# Swapping side chains on a nanobody against TusB

The starting design was a 120-residue nanobody modelled against TusB, a sulfurtransferase complex subunit from Gammaproteobacteria. Its framework lay against a target helix, with CDR2 beside a neighbouring loop and CDR3 stretched over a hydrophobic patch and its polar rim. All structures and binding changes here were computed, and none was checked by experiment.

Target sequence: MTGRVHVLSKAPDHPRHQRCLTMLGPGDTLVLTATALKRLAHREPLDGVQAGRILALTEAPENLTLPPGCTAITHAAFVEQVLTAHQPVFW

Starting nanobody: QVQLVESGGGLVQPGGSLRLSCAASGFTFSSHPMSWVRQAPGEGFEWVSSITEDGTAYDGDSAKGRFTTSRDDAKNTLYLQMSNLQPEDTGVYYCATFLESEDQDSSFSWGQGTQVTVSS

Computed backbone of the complex, before any changes:
Amino acid sequence: MTGRVHVLSKAPDHPRHQRCLTMLGPGDTLVLTATALKRLAHREPLDGVQAGRILALTEAPENLTLPPGCTAITHAAFVEQVLTAHQPVFW
Amino acid sequence: QVQLVESGGGLVQPGGSLRLSCAASGFTFSSHPMSWVRQAPGEGFEWVSSITEDGTAYDGDSAKGRFTTSRDDAKNTLYLQMSNLQPEDTGVYYCATFLESEDQDSSFSWGQGTQVTVSS
């Protein structure tokens, strides 16, 4: 199954944040922006999210505590992901 | 609103050089990473390079050793210095940025592009 790249820029308390997470499938890639990560406290863990890859957009991963299963990518890698995606989805 | 305007393209012979510029407005330029992307006729987009807020550049494979990316935050302008241009560098060059919003739709924005043609 060909998945999509989903870019989530909404904080956990925004309705689109949870809606995005519930719509992901195993072939999808989720990219979390700094805004989505800043308020990602224990209240809304990423456990059970169905995406095949979960990426965090940051230039300084050493300054962040990333959720389990989340891998950092740079802005350069993020742009490449968006450019090569078939119809990326921005939340 | 947000506006990105690329310029500096043209027709050059193989081995030639060009300097592209991107004038930015409608957002805080100095606070955003910027990128150059290109599209050859009939092909998808290719990432060329990116530059962080603090001026650190990251080059794609096609740009390494030949292109230099820089920014002038006082002029809200992004630059791409291209050297040793080859026919496969032909395409429309765009500057781009990702504009994140907490409450509204975020967007990946780019301008109209500037044409670079490398032909013998």

Numbering runs sequentially along each chain, without an antibody scheme. Binder V37, F45 and W110 touched target L83, while binder W47 covered target A76 and V79. Each candidate was compared with the parent sequence, the best design up to that point, and every swap was in the binder.

## T52→I, Y58→E and Q104→E

In CDR2, T52 rested against target E59, and Y58 grazed target E59 and A76. In CDR3, the Q104 backbone hydrogen-bonded to target K10. The candidate was predicted to bind better and became the parent sequence. I52 and E104 kept their contacts, and E58 settled against target A76. Added negative charge may have suited the target's basic residues, though no new salt bridge appeared.

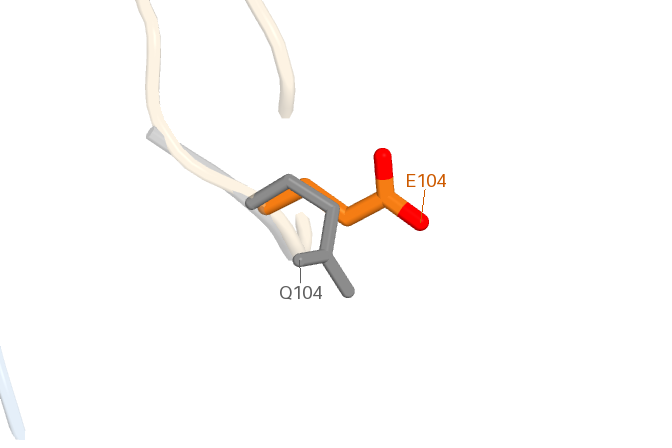
Q104→E, with no target residue near enough to draw; close-ups show old side chains in gray, new ones in orange and target residues in blue. Throughout, dashed lines are the polar contacts of just the one model drawn; the text goes by what most predictions agree on, which may be fewer bonds.

## S35→K, E104→N and F108→L

S35 in CDR1 hydrogen-bonded to target H75 and touched V79. E104 held target K10 through its backbone, and F108 in CDR3 covered target F78, V79, V82 and F90. Predicted affinity was far lower, and no reliable pose emerged. Lysine may have crowded the helix, or leucine underfilled the hydrophobic patch.

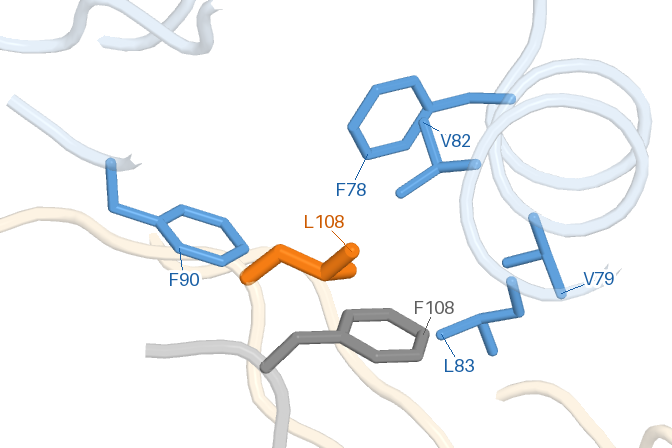
F108→L beside target F78, V79, V82, L83 and F90.

## I52→T and E53→T

I52 touched target E59, while its neighbour E53 had no lasting contact. The modelled interaction was essentially unchanged, so the parent sequence stayed. T52 still touched target E59, and T53 hydrogen-bonded to it through both backbone and side chain. Extra hydrogen bonds need not help, perhaps because they replace bonds to water.

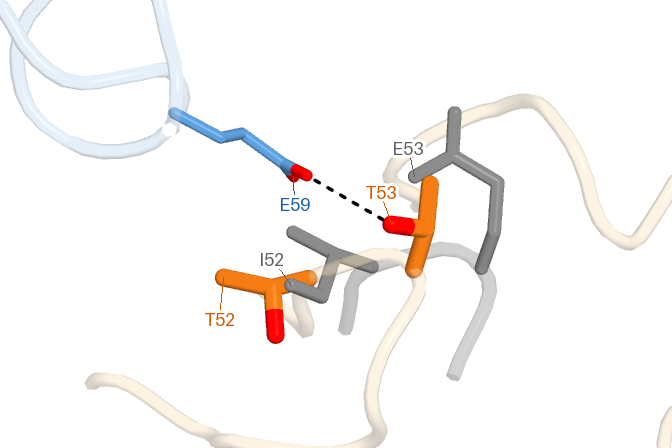
I52→T and E53→T beside target E59.

## S106→K and F108→W

S106 in CDR3 hydrogen-bonded to target S9, and F108 occupied the hydrophobic patch. This pair was predicted to weaken binding. The complex could not be placed with confidence, but tryptophan may have been too bulky, or lysine unwelcome near target K10.

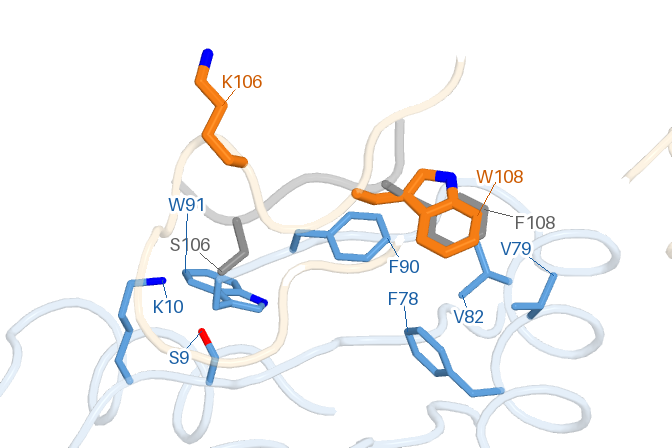
S106→K and F108→W with target S9, K10, F78, V79, V82, F90 and W91.

## S50→G, E58→R and E104→S

S50 and E58 in CDR2 both touched target A76, and the E104 backbone bonded to target K10. The candidate was inferior by the score. S104 kept that bond and R58 formed a salt bridge with target E59, but G50 lost contact, and binder S35 released target H75 and V79. A looser fit along the helix probably outweighed the salt bridge.

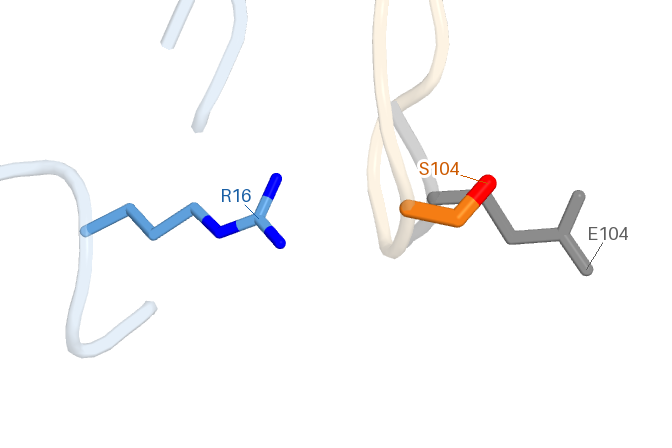
E104→S near target R16.

## E53→T, F98→L and S101→L

E53 lacked a steady partner. In CDR3, F98 contacted target V7, T33, F78 and F90, and the S101 backbone bonded to target K10. The modelled interaction got stronger, and all three swaps were carried forward.

T53 hydrogen-bonded to target E59, L98 kept its hydrophobic partners while leaving target T33, and L101 retained the backbone bond. Binder S106 gained a backbone-to-backbone hydrogen bond with target W91, and binder W47 reached target E80. The smaller leucine at 98 may have let the loop settle, though no swap was tested alone.

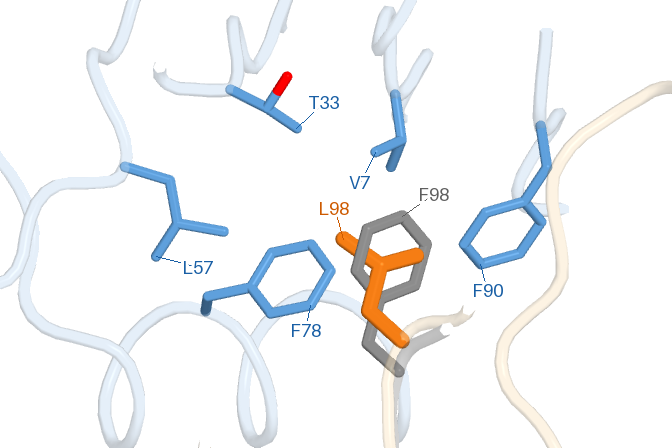
F98→L among target V7, T33, L57, F78 and F90.

## L101→Y and S106→W

The L101 backbone bonded to target K10, and S106 hydrogen-bonded to target S9, K10 and W91. With both swaps, the nanobody was predicted to bind much worse. Y101 made no steady contact, W106 lay against target S9 without the hydrogen bonds, and binder L98 lost target V7 and F90. The large rings probably pushed CDR3 out of place.

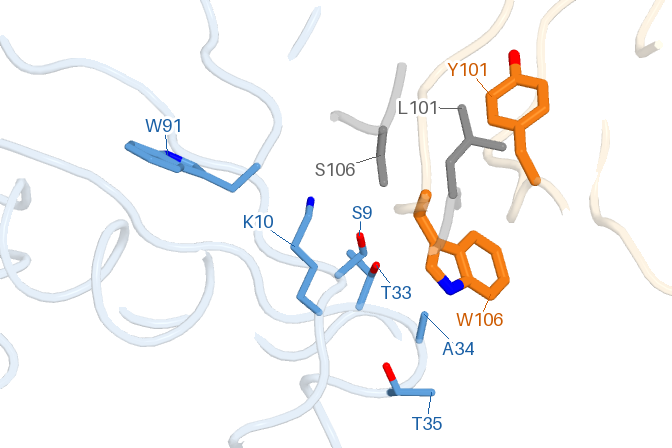
L101→Y and S106→W with target S9, K10, T33, A34, T35 and W91.

## I52→F, L98→F and S106→A

I52 touched target E59, L98 met target V7, F78 and F90, and S106 supplied its hydrogen bonds. Predicted affinity was much lower. F98 reached more of the target, including L57, but F52 only brushed target H75, A106 made faint contacts, and binder W47 lost target V79 and E80. Broader contact in one place apparently could not offset losses elsewhere.

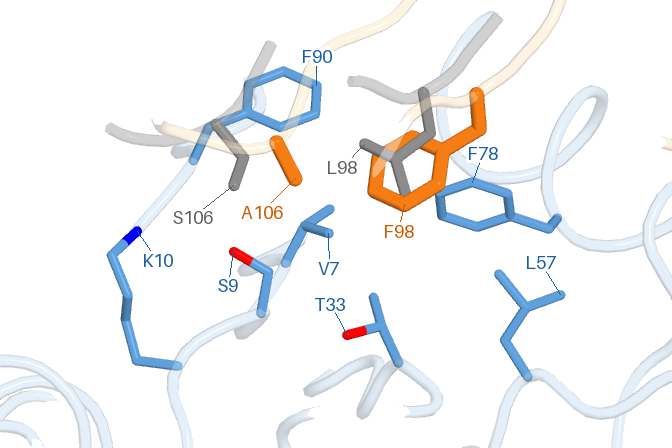
L98→F and S106→A with target V7, S9, K10, T33, L57, F78 and F90.

## P33→Y, I52→Y and F108→M

P33 in CDR1 leaned on target H75, I52 on target E59, and F108 on the hydrophobic patch. The modelled interaction got far weaker. The pose shifted: Y33 touched target E59 and H75, Y52 hardly engaged, and M108 kept only target F90. The tyrosines may have displaced the nanobody, while flexible methionine may have anchored it poorly.

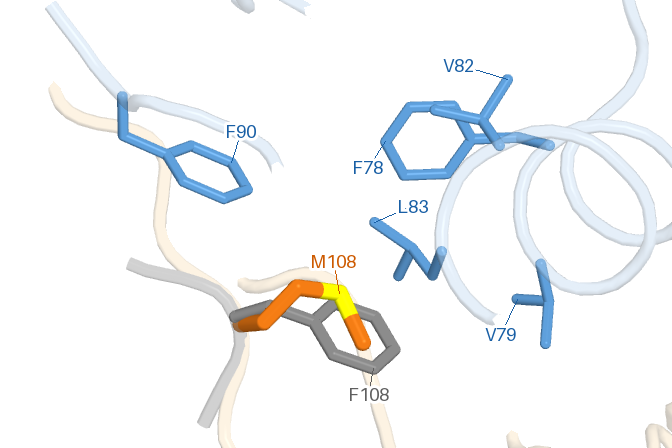
F108→M beside target F78, V79, V82, L83 and F90.

## S50→H, D105→E and S106→G

S50 touched target A76. D105 in CDR3 formed a salt bridge with target R16 and lay against W91, while S106 bonded to target S9, K10 and W91. The candidate was markedly inferior by the score and gave no dependable pose. Histidine may have crowded the helix, or glycine left the loop too mobile.

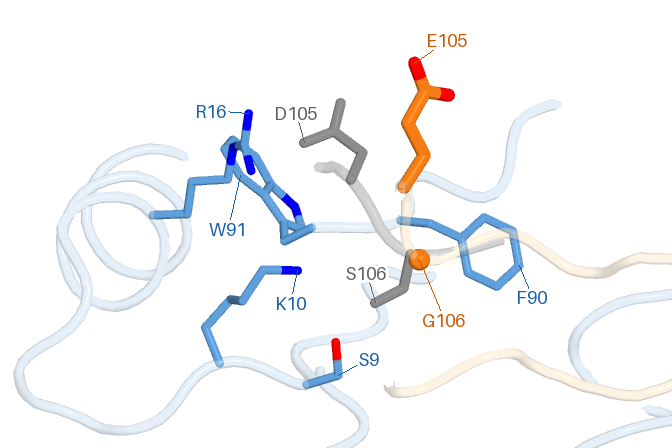
D105→E and S106→G, laid onto the parent sequence's pose, with target S9, K10, R16, F90 and W91.

## I52→T and S106→P

I52 contacted target E59, and S106 again began with hydrogen bonds to target S9, K10 and W91. These swaps were predicted to strengthen binding and entered the parent sequence.

T52 kept its contact. P106 gave up the hydrogen bonds and nestled against target S9, F90 and W91, while binder D105 gained a salt bridge with target K10 and binder L101 lost its bond to that lysine. Proline restricts the backbone and offers a compact nonpolar surface, which plausibly suited these aromatics. It was the likelier contributor, since I52→T had earlier been part of a neutral pair.

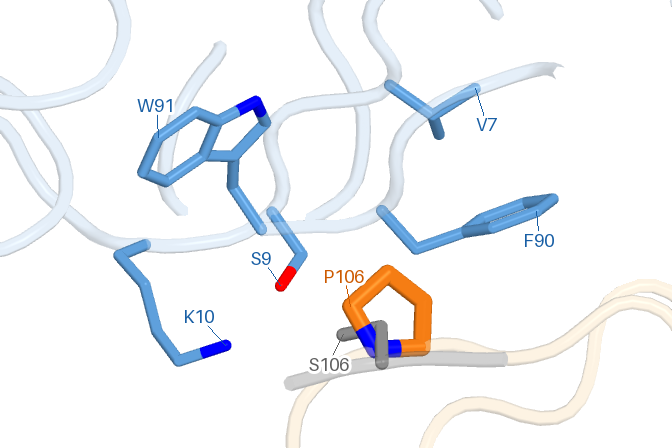
S106→P with target V7, S9, K10, F90 and W91.

## E104→G, D105→P and S107→K

The E104 backbone bonded to target K10, D105 formed salt bridges with target K10 and R16 and touched W91, and S107 skimmed target F90. Predicted affinity was higher, making this the new parent sequence.

G104 kept the backbone bond, P105 lay against target F90 and W91, and K107 had no stable partner. Binder L101 regained target K10, though binder L98 lost target V7. The salt bridges were dispensable here, perhaps because glycine followed by two prolines shaped a turn that fitted the aromatic surface.

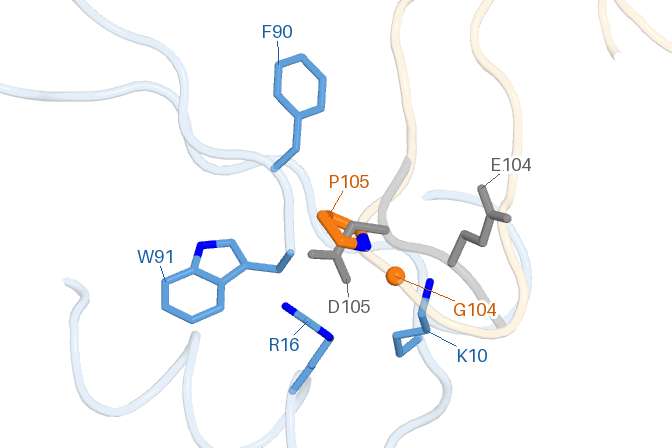
E104→G and D105→P with target K10, R16, F90 and W91.

## M34→L, E100→L and P105→F

M34 in CDR1 grazed target H75. In CDR3, E100 hydrogen-bonded to target S9, and P105 contacted target F90 and W91. The candidate was predicted to bind far worse. L34 remained marginal, L100 lost the hydrogen bond, and F105 traded target F90 for R16. Removing a polar anchor and a proline may both have unsettled CDR3.

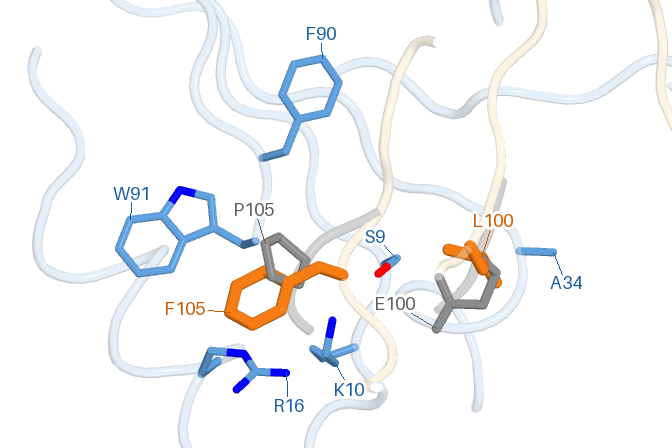
E100→L and P105→F with target S9, K10, R16, A34, F90 and W91.

## P33→A and T53→K

P33 touched target E59 and H75, while T53 held target E59 through close contact and hydrogen bonds. The modelled interaction got weaker. A33 retained only target H75, and K53 only the backbone bond, forming no salt bridge. This site seemed to favor close fit over opposite charge.

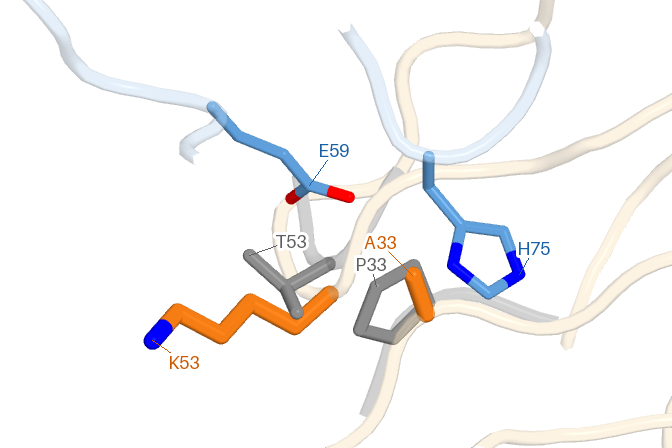
P33→A and T53→K beside target E59 and H75.

## S50→N and P106→I

S50 sat against target A76, and P106 against target S9, F90 and W91. The swaps were predicted to weaken binding greatly. N50 spread onto target H75, which lost its hydrogen bond to binder S35, and I106 reached target V7 but left W91. Asparagine may have intruded on a tight space, and isoleucine lacked proline's backbone restraint.

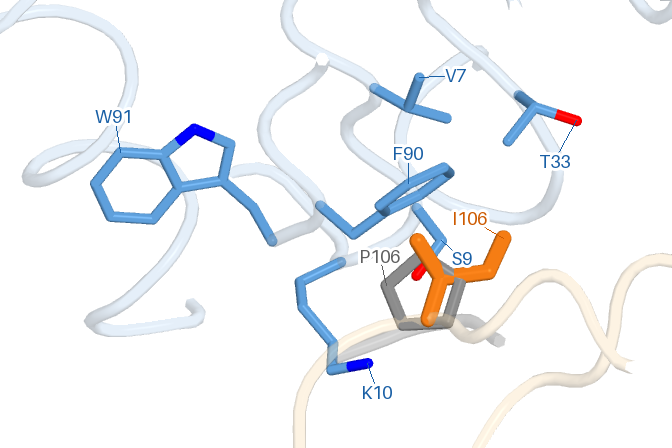
P106→I with target V7, S9, K10, T33, F90 and W91.

## E100→Y and P106→M

E100 hydrogen-bonded to target S9, which P106 also touched along with target F90 and W91. By the score, this candidate was far inferior. Y100 hydrogen-bonded to target T33, and M106 extended to target V7, L8 and T33. However, position 106 lost target W91 and binder P105 lost target F90, suggesting that the added bulk distorted the turn.

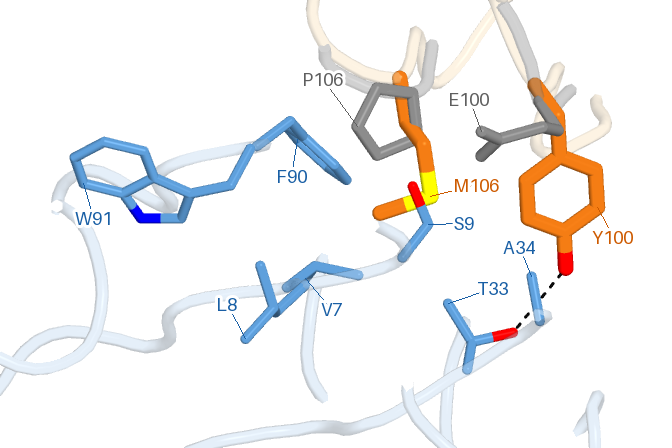
E100→Y and P106→M with target V7, L8, S9, T33, A34, F90 and W91.

## G104→L, P105→S and F108→I

The G104 backbone bonded to target K10, P105 met target F90 and W91, and F108 covered target F78, V79 and F90. Predicted affinity was drastically lower, with no trustworthy pose to inspect. The swaps may have disrupted both the turn and its aromatic anchor.

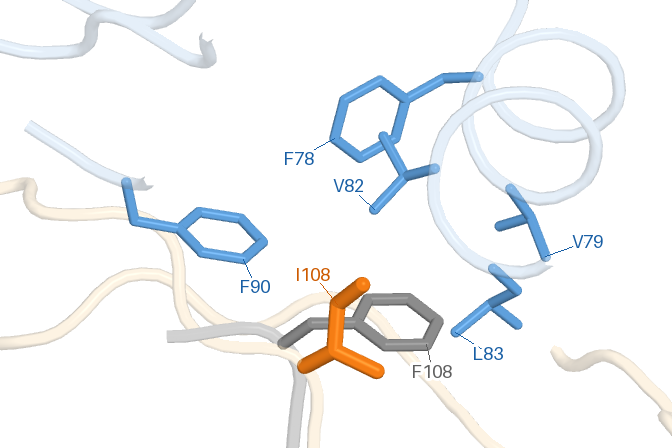
F108→I beside target F78, V79, V82, L83 and F90.

## What TusB wants from a binder

The best design came from the E104→G, D105→P and S107→K candidate. It had a confidently modelled interface and was predicted to bind far better than the start.

Final nanobody: QVQLVESGGGLVQPGGSLRLSCAASGFTFSSHPMSWVRQAPGEGFEWVSSITTDGTAEDGDSAKGRFTTSRDDAKNTLYLQMSNLQPEDTGVYYCATLLELEDGPPKFSWGQGTQVTVSS

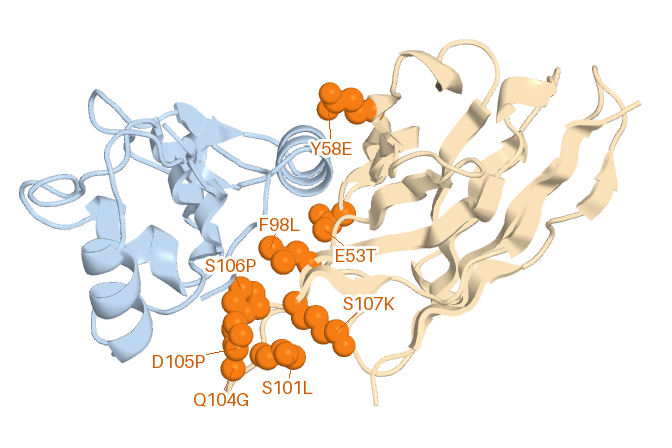
The final complex, with the target in pale blue, the binder in pale orange and side chains that differ from the start as orange spheres.

The predictions favored a hydrophobic centre: binder L98 and F108 against target F78 and F90, with P105 and P106 against target F90 and W91. The framework residues V37, F45, W47 and W110, never varied, covered the target helix from A76 to L83.

Around that centre, they favored compact side chains and well-placed hydrogen bonds. Binder P33, T52 and T53 flanked target E59, S35 bonded to target H75, and S50 and E58 met target A76. Binder E100 bonded to target S9, and the backbones of L101 and G104 to target K10.

Because swaps came in groups, individual effects remain inferences. Still, the predictions argued against replacing F108, S50 or E100, placing aromatics at 52, or putting long or bulky side chains at 106. They favored a snug, preshaped CDR3 over simply adding contacts or salt bridges.